# Antibody substitutions against an RNA polymerase alpha domain protein

Our target is an RNA polymerase alpha subunit C-terminal domain-containing protein from Hyphomicrobiales.

Target sequence: MPQVSQKRTKTGGGDTEDPLLTTCLPGWIARSLARSGIHRMSQLADMKNAELLKLAGIGPRSVEQIRSAIRKFKRNRTHVSAAQSKQ

Starting Fv, with heavy (HC) and light (LC) chains each numbered sequentially: VH: QVQLVQSGAEVKKPGSSVKVSCKASGGIFSEYYYSWVRQAPGQGLEYLGWIILLYGVEKYNEKFKGRVTITADKSTSTAYMELSSLRSEDTAVYYCARSAIYVSDSDDGLAYWGQGTMVTVSS VL: DVVMTQSPLSLPVTLGQPASISCRSSQSALFDDGNNYLYWFQQRPGQSPRRLIYKASNRASGVPDRFSGSGSGTDFTLKISRVEAEDVGVYYCMQGDDVSYTFGQGTKLEIK

A model of the two together, with the target as the first chain:
């Protein structure tokens, strides 16, 4: 347990490959998404704008920020996935 | 040129429904918010809700839940507002307004308005 | 619920004099992106509303430069540097919260 924390995990805010929304989005957006049971980027990543807009408390301003966060999340996962498949 | 042209005045009996149209020109119809706002005689402005046809999403002011339906038709570039179970208190001018979807756009926040449609509810 | 309070509700002004209208919100209009989602509208007698100011301080296209908006958070002001006869009407502030809009009760500007 204690020996793993230093070398292999240099990420903050929850899971290293599936961040909590509170680390990626403004708090009021993350709180709105939490009311719909959405807490992590992986739950959000494949949602279309139409699906996002149907969520309670989510309007076009939130969707703009959510799309930006999703693009960053997918870029990081694609990079990690490509690195792993070379092994 | 952006224009929002609304349907003509209507006189309705209590308990009936009214459907007001708003034909848009200028820009790609489906890529904007189309909002509805009403104004009772001598009163202020009251927001009813909006639609974005591109995403098939509409949202309503909670005060009007169950009585207001907002729709749109891409083929005619027309937004609609239907108010059911009409009461005398629904007598008002009904306006449509257009907003850009993107917050960085200068057309954010009800940038263009229709001419208004007077709806009178009386027995 | 957001409550928008305008002051004054009635504003008689002499032609050529300045006018100032205050808008106070029960909820901050300042969002995490640094924008204040606060708007000002003019409604001349018998006409549709016309947007004057968007995002607190930006003049809409075609609006004379005698109109200016200022403020942040919960307190906002619309100023007219020199009132003209065409400025008669009712002025509304409006706040957006991403899913809806709320209007103030209006300020009637009249020439005395």
């Amino acid at each position: 347990m204690p020996q793993v924390s230093q070398k292999r995990t240099k990420t903050g805010g929850g899971d290293t490959e599936d961040p909590l929304l509170t680390t990626c989005l403004p708090g009021w957006i993350a709180r709105s998404l939490a009311r719909s049971g959405i807490h992590r980027m992986s739950q959000l990543a494949d949602m279309k704008n139409a699906e996002l807009l149907k969520l309670a408390g989510i309007g076009p301003r939130s969707v703009e920020q959510i799309r930006s966060a999703i693009r960053k999340f997918k870029r990081n996962r694609t990079h990690v996935s490509a690195a792993q498949s070379k092994q | 040129q952006v224009q929002l042209v609304q349907s003509g005045a209507e006189v309705k009996k209590p308990g009936s429904s009214v459907k007001v149209s708003c034909k848009a020109s200028g820009g790609i119809f489906s890529e904007y918010y189309y909002s509805w706002v009403r104004q009772a005689p001598g009163q202020g402005l009251e927001y009813l809700g909006w639609i974005i046809l591109l995403y098939g999403v509409e949202k309503y002011n909670e005060k009007f839940k169950g009585r207001v339906t907002i729709t749109a038709d891409k083929s005619t570039s027309t937004a609609y507002m239907e108010l059911s179970s009409l009461r005398s208190e629904d007598t008002a001018v009904y306006y449509c307004a257009r907003s850009a979807i993107y917050v960085s756009d200068s057309d954010d926040g009800l940038a263009y308005w229709g001419q208004g449609t007077m709806v009178t509810v009386s027995s | 619920d957001v409550v928008m309070t305008q002051s004054p509700l009635s504003l008689p002004v002499t032609l050529g004099q300045p006018a100032s209208i205050s808008c106070r919100s029960s909820q901050s209009a300042l969002f995490d992106d640094g924008n204040n989602y606060l708007y000002w509208f003019q409604q001349r007698p018998g006409q549709s509303p016309r947007r004057l100011i968007y995002k607190a301080s930006n003049r809409a296209s075609g609006v004379p430069d005698r109109f200016s908006g200022s403020g942040s958070g919960t307190d906002f002001t619309l100023k007219i540097s020199r009132v003209e006869a065409e400025d008669v009407g009712v002025y509304y502030c409006m706040q957006g919260d991403d899913v809806s809009y709320t209007f103030g009760q209006g300020t009637k500007l009249e020439i005395k």

Every structure and binding outcome here is a computed prediction, with no experiment behind it.

## Trial 1: LC V99→L

We begin in CDR-L3 with LC V99→L, at a valine resting against target loop residues G57 and I58. Predicted binding strength seems level with the parent sequence, our best design so far, which we keep. Leucine touches the same pair, so its extra carbon apparently adds little. Elsewhere, HC Y102 loses contact with target E64.

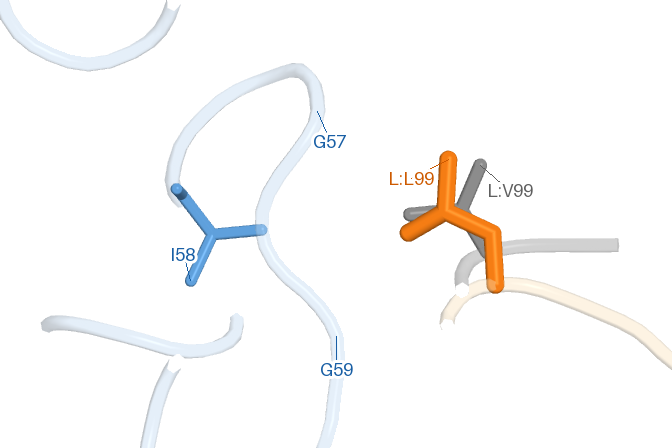
LC V99→L beside target G57, I58 and G59, with the old side chain gray, the new one orange and target residues blue. Only one of the repeated predictions is pictured each time, with dashes for its possible hydrogen bonds; the description keeps to bonds found in a majority of the models.

## Trial 2: HC V103→P

Over in CDR-H3, HC V103→P replaces a valine that leans on target R61 and makes a backbone hydrogen bond to target E64. Under this variant, the interaction is expected to be essentially unaffected, so valine stays. Proline, lacking an amide hydrogen, loses that bond, and HC Y102 loses its contact with target E64. The ring's packing against target P60, R61 and E64 may compensate.

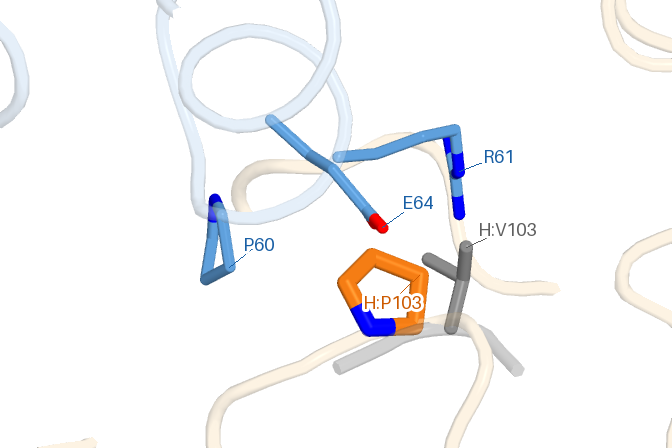
HC V103→P with target P60, R61 and E64.

## Trial 3: LC V99→F

Now LC V99→F puts an aromatic ring where valine meets target G57 and I58. Applied to the parent sequence, it yields a looser predicted binder, and we drop it. The variant cannot be placed reliably on the target. Since leucine is tolerated, the ring may be too bulky or rigid.

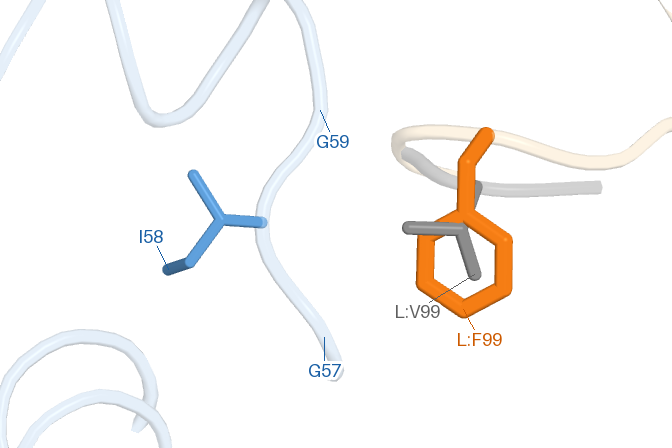
LC V99→F with target G57, I58 and G59.

## Trial 4: LC F31→Y

In CDR-L1, LC F31→Y adds a hydroxyl to a ring lying against target W28. Predicted affinity comes out near parity, and the parent sequence stands. Tyrosine also touches W28, suggesting that the shared ring does the work.

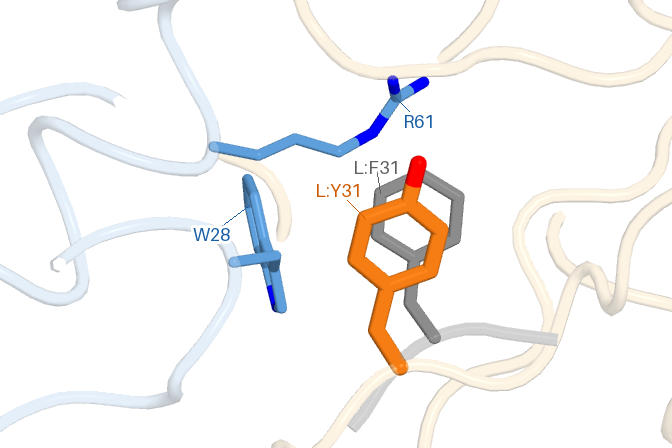
LC F31→Y with target W28 and R61.

## Trial 5: LC D98→L

Consider LC D98→L. This aspartate hydrogen-bonds to the target backbone at G59, R61 and S62, and to the S62 side chain, while nestling against G59 and R61. In terms of modelled binding, leucine makes the binder inferior to the parent sequence, so we keep aspartate. No dependable binding arrangement emerges, plausibly because a hydrocarbon side chain cannot accept those bonds.

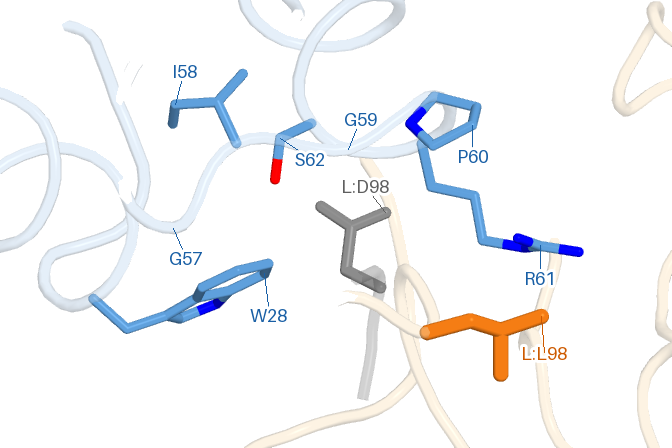
LC D98→L with target W28 and G57 through S62.

## Trial 6: HC Y33→I

HC Y33→I exchanges a CDR-H1 ring that touches target P60 for a smaller, branched side chain. Computed binding strength seems higher than for the parent sequence, and we carry the substitution forward. Yet isoleucine only grazes P60, so the contacts don't explain the gain.

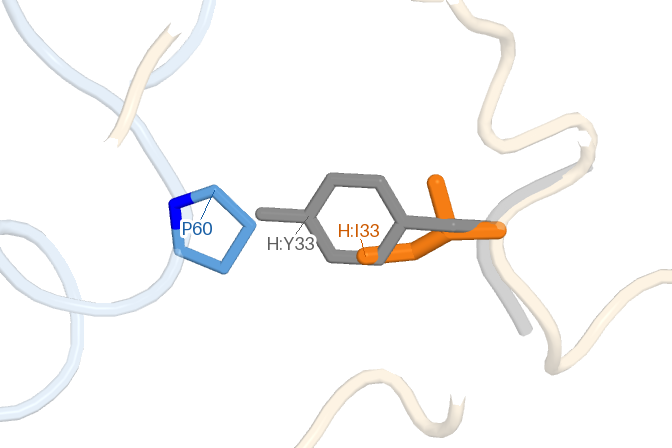
HC Y33→I with target P60.

## Trial 7: LC F31→Y

With HC I33 in place, we return to LC F31→Y, where phenylalanine now touches both target W28 and R61. Under this variant, the interaction is predicted to be much the same, and the parent sequence stays. Tyrosine keeps W28 but loses R61, apparently at little cost.

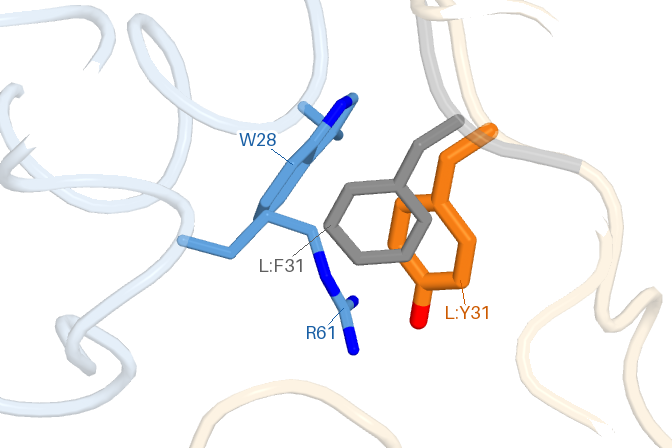
LC F31→Y near target W28 and R61.

## Trial 8: HC I101→V + LC D98→E

Here we have a pair, HC I101→V + LC D98→E. The isoleucine just brushes target P60 and E64, while the aspartate bonds to target G59, R61 and S62. Together, the substitutions yield a looser binder in the prediction, and neither is kept.

Valine retains only a faint touch on target P60. Glutamate packs against target W28, G59, R61 and S62 and still bonds to the latter two, but loses the G59 backbone bond. Its extra length may fit poorly, though we cannot separate the two substitutions.

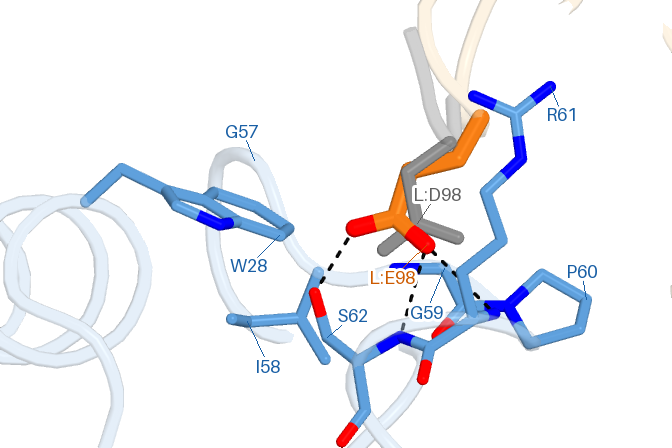
LC D98→E with target W28 and G57 through S62.

## Trial 9: HC Y55→W

Turn to CDR-H2 and HC Y55→W. The tyrosine lies along target helix residues N49, A50 and L53, and hydrogen-bonds to N49. The result is a predicted affinity loss, so tyrosine stays. Tryptophan covers the same residues without the hydrogen bond, which suggests that the hydroxyl matters.

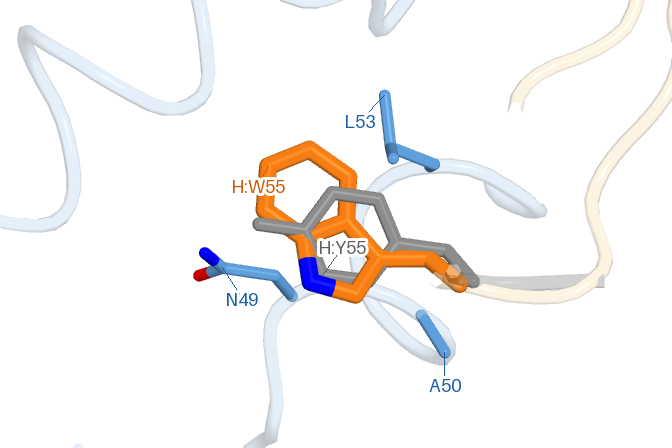
HC Y55→W with target N49, A50 and L53.

## Trial 10: HC V57→L

Nearby, HC V57→L lengthens a side chain seated against target A50, L53 and K54. For predicted binding, this makes the variant far inferior to the parent sequence, and we discard it. We get no trustworthy placement from which to read contacts. Perhaps the helix surface leaves room for compact valine but not for leucine.

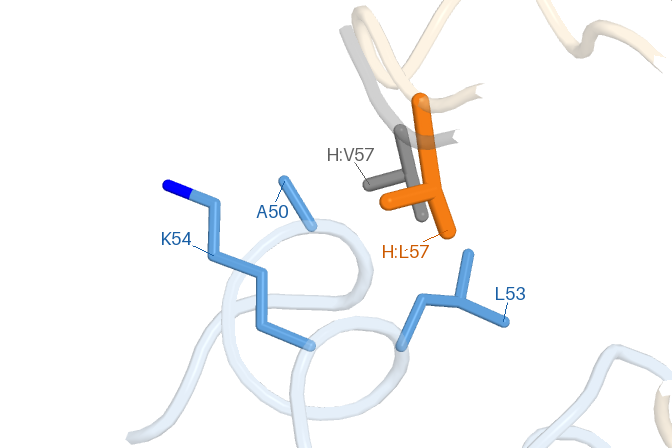
HC V57→L with target A50, L53 and K54.

## Trial 11: LC F31→Y + LC G96→S

Now take LC F31→Y + LC G96→S. The phenylalanine touches target W28 and R61, and the glycine's backbone hydrogen-bonds to that same arginine. Modelled binding strength seems higher than for the parent sequence, and both substitutions go forward.

Tyrosine keeps both contacts. Serine preserves the backbone bond and adds a side-chain bond to target R61, while LC D98 gains contact with target W28. Because tyrosine alone made little difference, serine is the likelier contributor, although the two may cooperate.

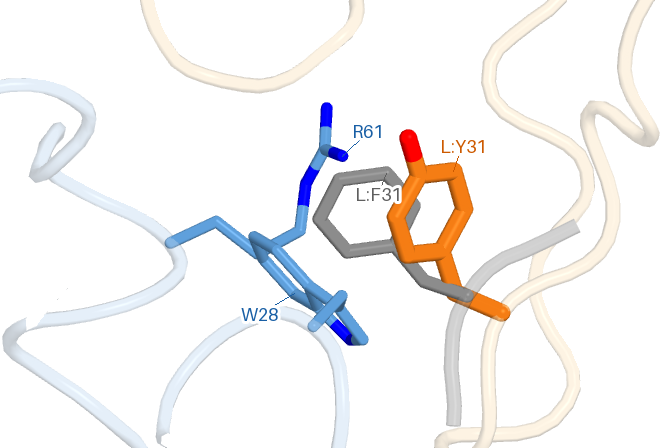
LC F31→Y beside target W28 and R61.

## Trial 12: HC Y55→F + LC V99→L

HC Y55→F + LC V99→L removes the hydroxyl from the tyrosine bonded to target N49 and enlarges the valine beside target G57 and I58. Under this variant, interaction is expected to be strongly disfavoured, so we keep neither. The complex has no reliable predicted geometry. LC L99 was tolerated in an earlier parent sequence, so suspicion falls on the missing hydroxyl, in line with the tryptophan result, though this pair cannot prove it.

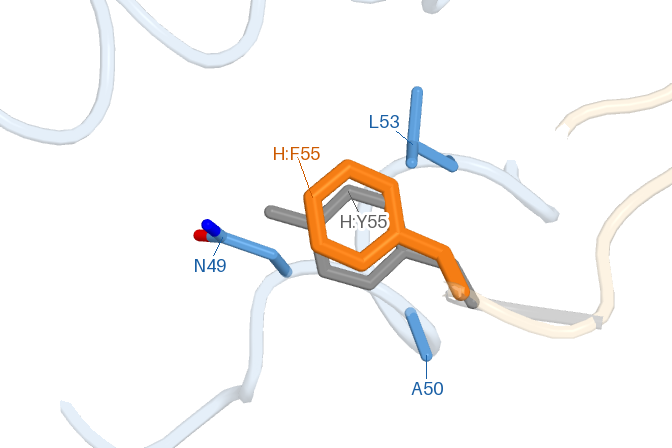
HC Y55→F with target N49, A50 and L53.

## Trial 13: HC V103→P + LC L30→E

In HC V103→P + LC L30→E, the outgoing valine touches target R61 and E64, with a backbone bond to E64, and the leucine has no lasting target contact. Applied together, they yield a predicted binder roughly equivalent to the parent sequence, which we retain. Proline keeps the packing without the bond, and the new glutamate makes no steady contact either. As before, that backbone bond appears dispensable with proline here.

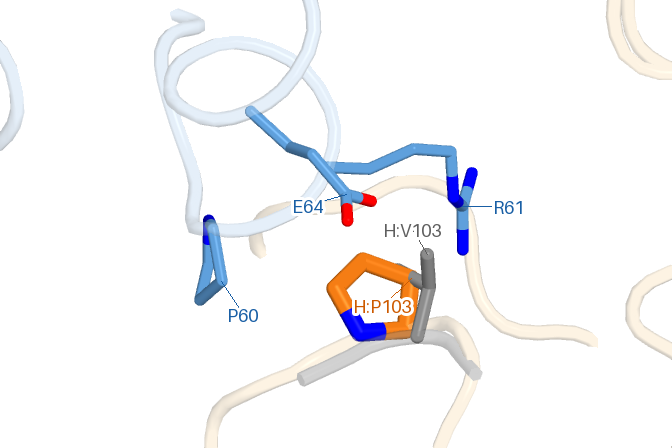
HC V103→P near target P60, R61 and E64.

## Trial 14: LC D98→N + LC V99→L

LC D98→N + LC V99→L changes two neighbours. The aspartate bonds to target G59, R61 and S62 and touches W28, and the valine meets target G57 and I58. We see a large loss of predicted affinity, and the parent sequence stands.

No convincing bound position is found. Asparagine removes the charge and swaps an acceptor oxygen for a donor group, probably a poor match for backbone amides. That fits the other substitutions at LC D98, but a contribution from leucine remains possible.

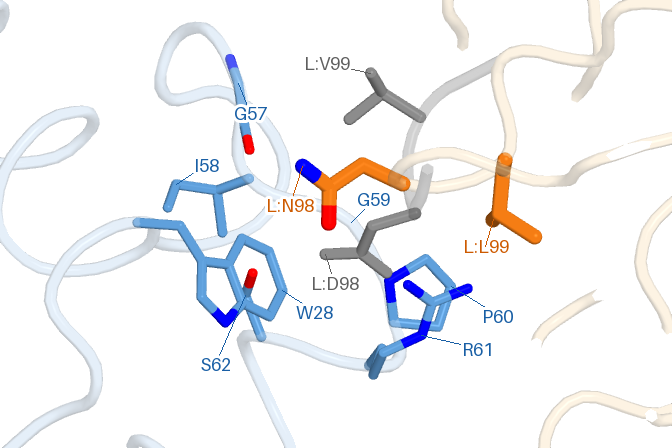
LC D98→N + LC V99→L laid onto the parent sequence's pose, with target W28 and G57 through S62.

## Trial 15: HC V103→S

HC V103→S puts a small polar residue where valine touches target R61 and E64 and makes its backbone bond to E64. In terms of computed binding, this makes the binder superior to the parent sequence, and we keep it. Serine holds the R61 contact and the backbone bond, and trades packing on E64 for a side-chain hydrogen bond to it. A hydroxyl suits a carboxylate, which may explain why serine helps where proline does not.

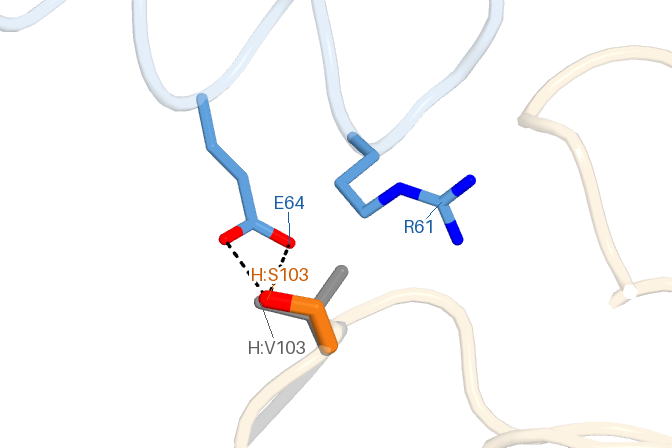
HC V103→S with target R61 and E64.

## The substitutions taken together

Our best design carries HC Y33→I + HC V103→S + LC F31→Y + LC G96→S. Its predicted binding is far better than the starting design's, with moderate confidence in the modelled interface.

Final sequence: VH: QVQLVQSGAEVKKPGSSVKVSCKASGGIFSEYIYSWVRQAPGQGLEYLGWIILLYGVEKYNEKFKGRVTITADKSTSTAYMELSSLRSEDTAVYYCARSAIYSSDSDDGLAYWGQGTMVTVSS VL: DVVMTQSPLSLPVTLGQPASISCRSSQSALYDDGNNYLYWFQQRPGQSPRRLIYKASNRASGVPDRFSGSGSGTDFTLKISRVEAEDVGVYYCMQSDDVSYTFGQGTKLEIK

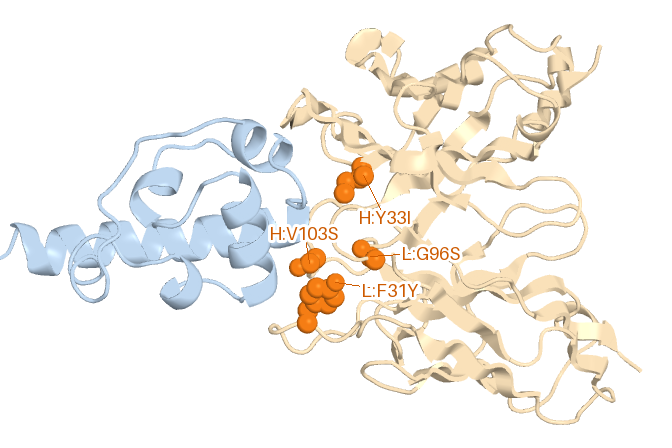
The whole final complex, with the target pale blue, the binder pale orange and side chains that differ from the start as orange spheres.

So what does this target want? At target G59, R61 and S62, the predictions favour a short, charged hydrogen-bond acceptor, LC D98. Along target N49 to K54, they favour a hydroxyl-bearing ring at HC 55 and compact valine at HC 57. HC K59, never varied, bonds to the neighbouring target backbone.

They also favour small hydroxyl side chains at HC 103 and probably LC 96, facing target E64 and R61 respectively, and isoleucine over tyrosine at HC 33. Either phenylalanine or tyrosine at LC 31 serves against target W28, and either valine or, as a lone substitution, leucine at LC 99.

The predictions argue against phenylalanine at LC 99, leucine at HC 57, giving up the HC Y55 hydroxyl, and replacing LC D98, probably even with its closest chemical relatives.